Client: A methionine on a strand of dCTP deaminase stands out at the site my minibinder faces. How does the binder meet it?

The target sequence: MRSKPNSPPLEAQHDHRGQELHPRRKPLTMLLCDTEISLSGIIEPFEEGQVRKAGTSYGLSSYGYDVRLGREFVTIKPTGWALSPDTISEADVMRTEADTFVLHPGAFVLAVTAEYLRMPADVTGLVCDKSSWARCGLSVQNTVLEAGWHGEVTLELHNQSPRPLLLTAGQGIAQVLFVKGMPCATTYADRAGRYQGQRGVTLPRR

The starting design, 76 residues long: MKFTKKEQELLEAIKAALKEAKKRKEDPNAADMGQNALNFLLDAVASREAGEEEWARGYLNQSKTFYKYLKEQLAK

Folding the sequences together gives this model.
Amino acid sequence: MRSKPNSPPLEAQHDHRGQELHPRRKPLTMLLCDTEISLSGIIEPFEEGQVRKAGTSYGLSSYGYDVRLGREFVTIKPTGWALSPDTISEADVMRTEADTFVLHPGAFVLAVTAEYLRMPADVTGLVCDKSSWARCGLSVQNTVLEAGWHGEVTLELHNQSPRPLLLTAGQGIAQVLFVKGMPCATTYADRAGRYQGQRGVTLPRR
Amino acid sequence: MKFTKKEQELLEAIKAALKEAKKRKEDPNAADMGQNALNFLLDAVASREAGEEEWARGYLNQSKTFYKYLKEQLAK
Repeated sequence: MRSKPNSPPLEAQHDHRGQELHPRRKPLTMLLCDTEISLSGIIEPFEEGQVRKAGTSYGLSSYGYDVRLGREFVTIKPTGWALSPDTISEADVMRTEADTFVLHPGAFVLAVTAEYLRMPADVTGLVCDKSSWARCGLSVQNTVLEAGWHGEVTLELHNQSPRPLLLTAGQGIAQVLFVKGMPCATTYADRAGRYQGQRGVTLPRR
Repeated sequence: MKFTKKEQELLEAIKAALKEAKKRKEDPNAADMGQNALNFLLDAVASREAGEEEWARGYLNQSKTFYKYLKEQLAK
């Protein structure tokens, strides 16, 4: 949706029954549909359709986009001091690149999207589970992509199933919904956000 | 259970590193990483013997990852 304002409401007029023919407010586009997402330039690379790989699909849907799992996986070392966002560092984790990753029951892994996203100043992204994965016990943390942010999305994945899950790079792993609002007064870039331009799996920054 | 030549080489490397890690009582993380490297290797071999190629690749990569970080820990 372009942010260009529509024409002002027409002057009040009446039909043959005396009813006011006042045009309604310009259409509100809260959740971006497929054509709006496709024209937005938010997602790169962009897949116009739905493509199945390794049992799930990725690409454009009616009101969202199914993002692909990248090749980077980060796990937390099994022992060490208590973690907090303020203290976690590269010393606490193990990084790998792989075409497949086995997520054991109860395990947690950080992963990354294959896509790079560029959020407009008036669009917020909501990262959501794909139902096919959720029904296998995979949980994706529902996180916010702030207006004006750009980067590869770090994903937080947890296996709630009693059985291992096989994650395959390039398969659909999560869906993103895009919510349009008024342009914000201060974008993520204006605040010098800590995650601006992030690539790969990104740990909390101080 | 039958190990390929490459799997046997990784097994011996992990066993040697795990033995060294166990000498470091003040660093239990090293021993845990070594045990995980071993366990993932065994899962990789079992998966390969069962014909589960994609699972075997995943497990083997994770075994190598734990071994890599174990070696880095032992170098400190």

Consultant: That is target M94, and binder F66 and Y69 rest against it. They belong to helix 3, which lies along the target's strands, while helix 2 reaches target loop residues T79 and H104. Every structure and outcome here comes from computation, with nothing measured in an assay. Each variant is compared with the working design, meaning the best so far.

Client: Give me a call on Q62N+F66L+Q73Y: keep, cut, or indifferent?

Consultant: Cut; predicted binding worsens. In helix 3, binder Q62 lies against target F101 and V102 and hydrogen-bonds to the V102 backbone. Binder F66 covers target M94, while Q73 has no consistent partner. The variant cannot be placed reliably. The shorter asparagine may miss that backbone, but any of the changes could be responsible.

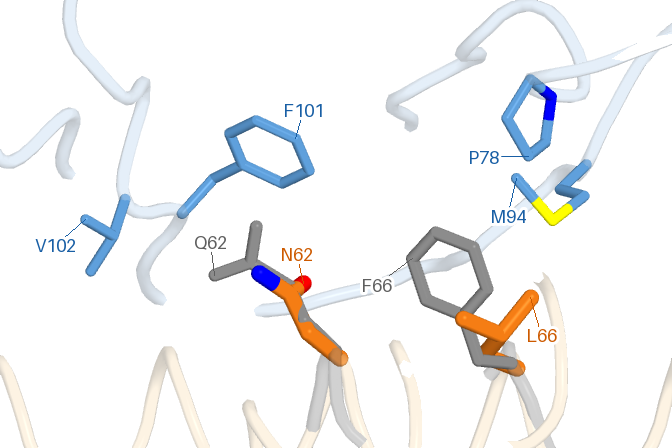
Q62N and F66L overlaid on the earlier pose near target P78, M94, F101 and V102, with old side chains gray, new ones orange and target residues blue. Only one of the repeated predictions is pictured each time, with dashes for its possible hydrogen bonds; the text counts only contacts that most of the models share.

Client: E54M: good idea or bad idea for binding?

Consultant: Neither, really. Modelled binding holds steady, so E54 stays. Early in helix 3, its backbone hydrogen bond to target T100 gives way to methionine packing on the same residue, and binder N61 loses its hydrogen bond to target T96. The gain and losses may cancel.

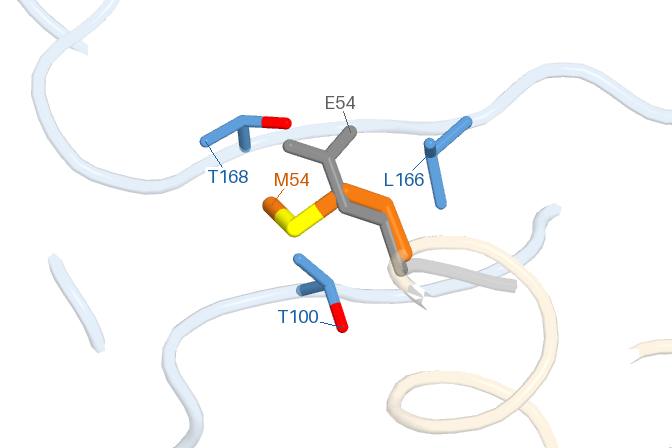
E54M beside target T100, L166 and T168.

Client: Can you tell me whether N29G improves affinity?

Consultant: Yes, predicted affinity improves greatly, and G29 enters the working design. In helix 2, N29 presses against target T79, whereas glycine only grazes target P78 and T79. Less contact does better here, perhaps because a side chain at this position crowds the target loop.

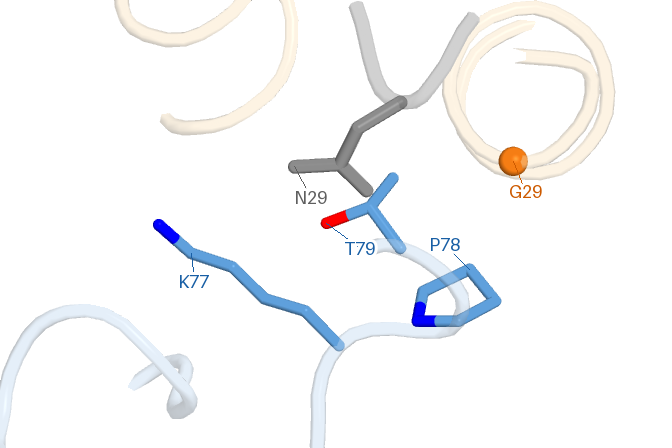
N29G beside target K77, P78 and T79.

Client: Keep, cut, or indifferent on G29T+R57Y+F66I?

Consultant: Cut; computed binding worsens sharply. In the working design, G29 skims the target loop, R57 brushes target T100 and F66 meets target M94. The variant has no dependable placement to compare with that. Branched threonine could bring back crowding at the loop, though its effect cannot be separated from the helix 3 changes.

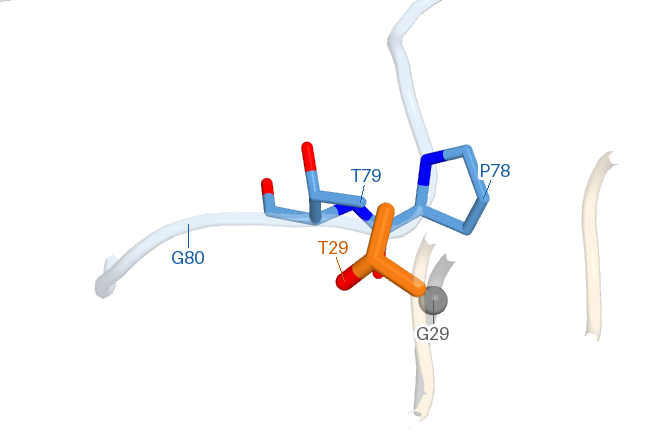
G29T overlaid on the earlier pose, with target P78, T79 and G80.

Client: Is E54P a good idea or a bad one?

Consultant: Good idea; predicted affinity rises, and P54 is carried forward. Proline keeps the backbone hydrogen bond to target T100, so the contacts do not explain the gain. Proline often suits the first turn of a helix, and it may steady the start of helix 3.

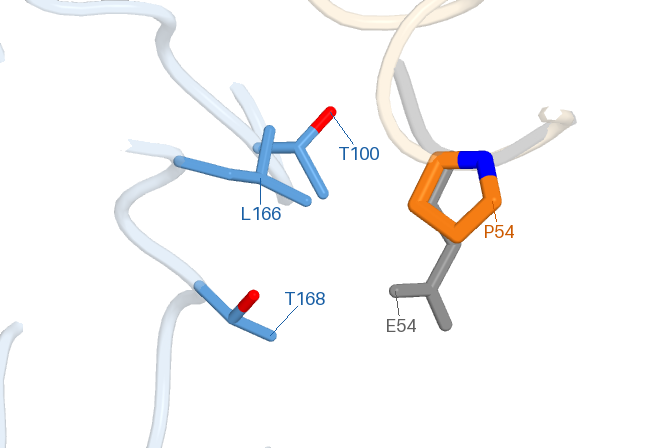
E54P beside target T100, L166 and T168.

Client: Does Y59L+Q73D improve affinity for the target?

Consultant: Yes, modelled affinity improves, and both helix 3 changes stay. Binder Y59 touches target V102 and H104, while leucine keeps only V102. Binder Q73, which in the working design leans on target T79, becomes an aspartate forming a salt bridge with target K77.

Elsewhere, binder D27 gains a hydrogen bond to the target G80 backbone, binder M33 settles against target K77, and binder K76 no longer sits near that like charge. Better charge matching is a plausible reason, but neither change is tested alone.

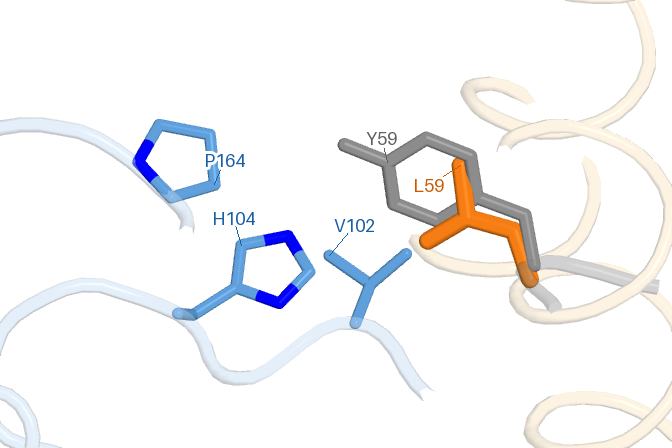
Y59L beside target V102, H104 and P164.

Client: What is your call on Y69I?

Consultant: Cut; predicted binding falls steeply. Binder Y69, in helix 3, lies against target K77 and M94 and hydrogen-bonds to the backbone of target R95. With isoleucine, no trustworthy arrangement of the complex emerges. It lacks tyrosine's reach, ring and hydroxyl, which probably serve together at this spot.

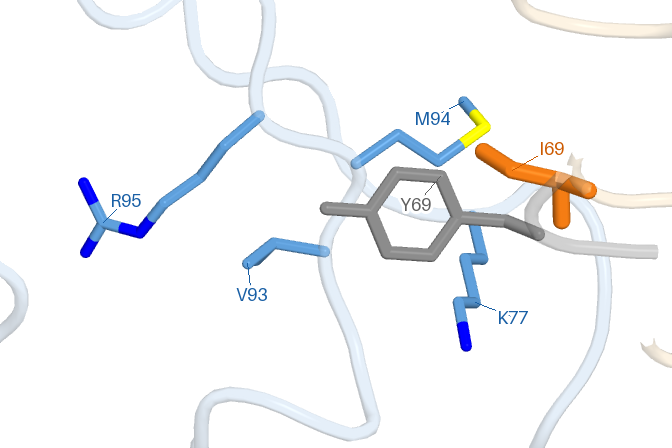
Y69I overlaid on the earlier pose, with target K77, V93, M94 and R95.

Client: A30L+W55T+F66N: good idea or bad?

Consultant: Good idea; computed affinity rises, and all three join the working design. In helix 2, L30 rests on target T79, which alanine hardly reaches. In helix 3, W55 spreads across target V102, P164, L165 and L166, while threonine just skims V102 and L166. Binder N66 retains phenylalanine's contact with target M94.

Binder M33 also gains target T79, and binder D43 hydrogen-bonds to target H104. A closer fit along helix 2 may outweigh the lost tryptophan packing, though no single change can take the credit.

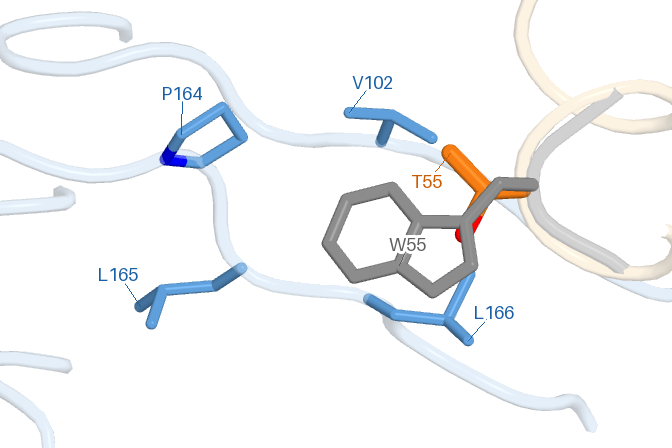
W55T beside target V102, P164, L165 and L166.

Client: Would Y69V improve the affinity?

Consultant: No, predicted affinity drops, so Y69 stays. Valine still touches target K77 and M94 but loses the hydrogen bond to the target R95 backbone. Binder M33 shifts from target T79 to M94, and binder Q62 and T65 lose their packing on target V102 and T96, respectively. The small side chain seems to loosen the fit along helix 3.

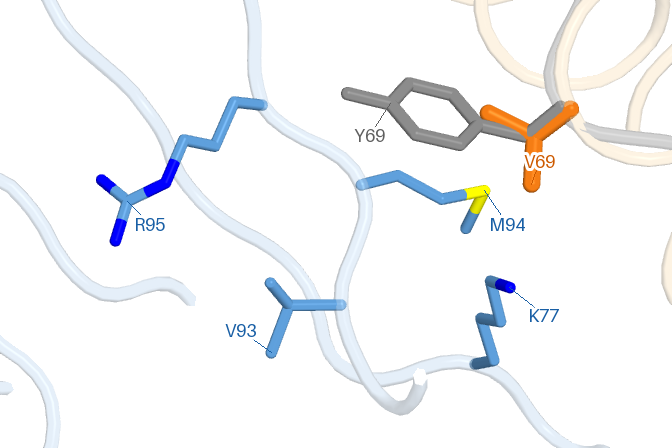
Y69V beside target K77, V93, M94 and R95.

Client: Give me a call on Y69I in the present working design.

Consultant: Cut; modelled binding worsens. This time isoleucine can be placed, and it holds on to target M94. Tyrosine's contact with target K77 and its bond to the target R95 backbone are gone, and binder M33 leaves target T79. Hydrophobic contact with the methionine is apparently only part of what Y69 supplies.

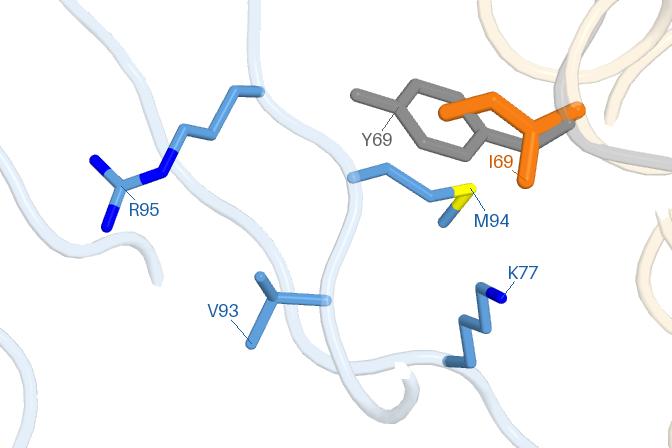
Y69I beside target K77, V93, M94 and R95.

Client: Good idea or bad idea: Q62V+Y69M?

Consultant: Bad idea; expected binding drops a long way. The variant has no reliable pose, so its contacts are unknown. Binder Q62 and Y69 hydrogen-bond to the target backbone at V102 and R95, and neither new side chain offers an equivalent polar group. That probably matters, though each change's share is unclear.

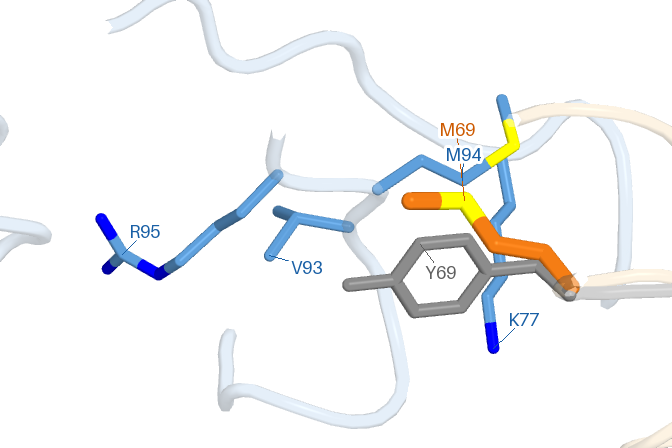
Y69M overlaid on the earlier pose, with target K77, V93, M94 and R95.

Client: Tell me whether R57K improves affinity.

Consultant: No, predicted affinity is steady, and R57 remains. This helix 3 arginine only brushes target T100, while lysine forms a salt bridge with target D99. An ion pair at the edge of an interface may return little more than it costs to draw the charges away from water.

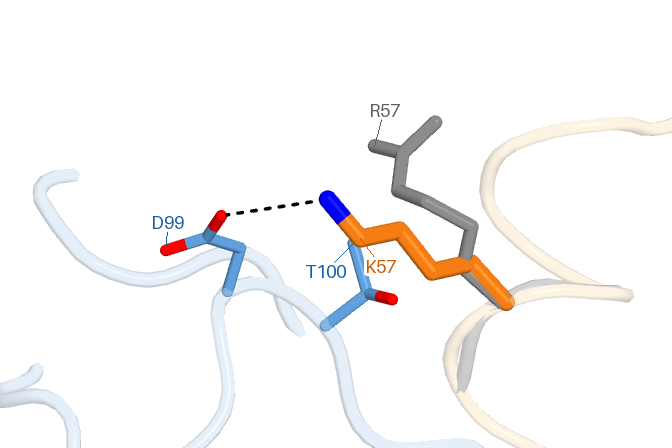
R57K beside target D99 and T100.

Client: G29E+L59S: keep, cut, or indifferent?

Consultant: Cut; computed binding worsens. Glutamate presses on target P78 and T79, which glycine only grazes, and binder M33 loses target T79. Serine scarcely reaches target V102, where leucine makes a hydrophobic contact. Crowding at the loop, poorer cover of the valine, or both could account for it.

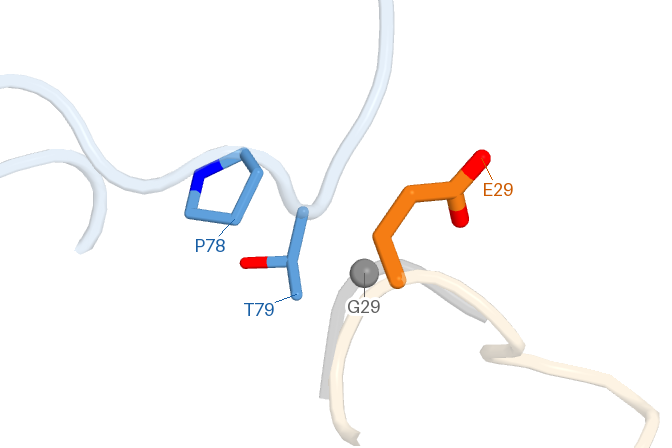
G29E beside target P78 and T79.

Client: Is N66Y good or bad for binding?

Consultant: Neither, really. Predicted binding holds, and the working design keeps N66. Both side chains lie against target M94, while binder M33 loses its contact with target T79. An aromatic ring seems to bring no net advantage at this helix 3 position.

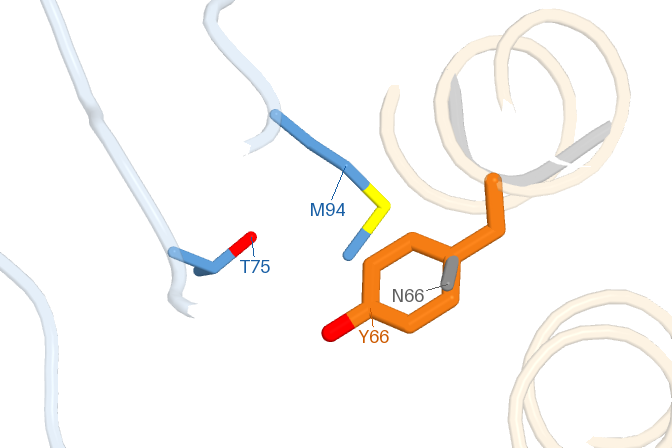
N66Y beside target T75 and M94.

Client: Does F40L raise the affinity?

Consultant: No, modelled affinity is about the same, so F40 stays. Its ring extends from helix 2 to rest on target H104. Leucine makes only glancing contact, and binder D43 loses its hydrogen bond to that histidine. This suggests that the patch contributes little.

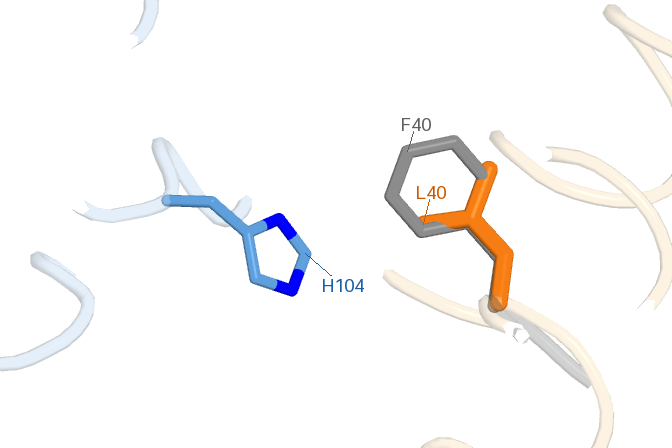
F40L beside target H104.

Client: Your call on A17V+R48K?

Consultant: Indifferent; predicted binding is flat, and neither is adopted. Binder positions 17, in helix 1, and 48, in helix 2, have no lasting contact with the target before or after. The bond from binder D43 to target H104 disappears, again without an evident cost.

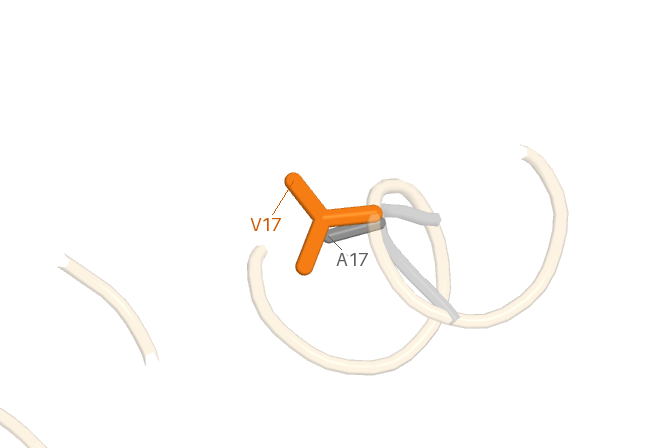
A17V, with no target residue close enough to be drawn.

Client: Which design comes out best overall?

Consultant: The one carrying N29G+A30L+E54P+W55T+Y59L+F66N+Q73D. It is predicted to bind far better than the start, and its interface is modelled with confidence.

Its sequence: MKFTKKEQELLEAIKAALKEAKKRKEDPGLADMGQNALNFLLDAVASREAGEEPTARGLLNQSKTNYKYLKEDLAK

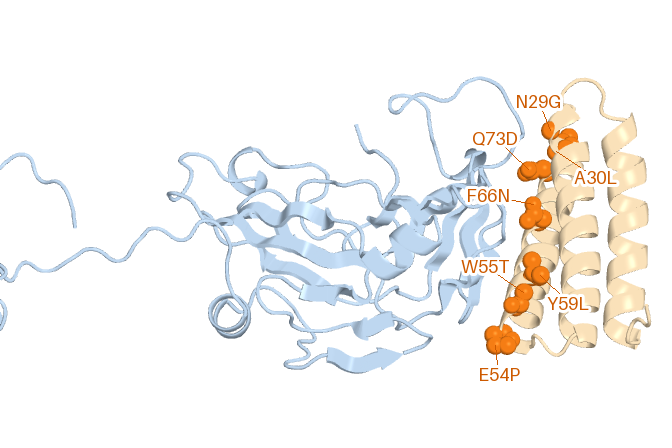
The whole final complex, with the target pale blue, the binder pale orange and side chains that differ from the start as orange spheres.

Client: So what does this target want from a binder?

Consultant: The predictions favor a helix along the target's strands, with side chains that both pack and hydrogen-bond to backbone. Binder Y69 is the clearest case, covering target K77 and M94 while bonding to R95. Binder Q62 does similar work at target F101 and V102, though it is only varied alongside other changes. Binder N61 and T65 bond to target T96, and P54 and G58 make backbone bonds to target T100.

They also favor glycine at binder position 29, facing the target loop, and proline at 54. With support only from combined changes, they favor leucines at binder 30 and 59, against target T79 and V102, and aspartate at 73, opposite target K77. Binder positions 40, 57 and 66 tolerate some variation, and 55 need not be bulky.

They argue against replacing binder Y69 with an aliphatic side chain and, less directly, against shortening Q62, adding bulk at 29 or putting a small polar residue at 59. An added contact, even a salt bridge, does not by itself mean stronger predicted binding.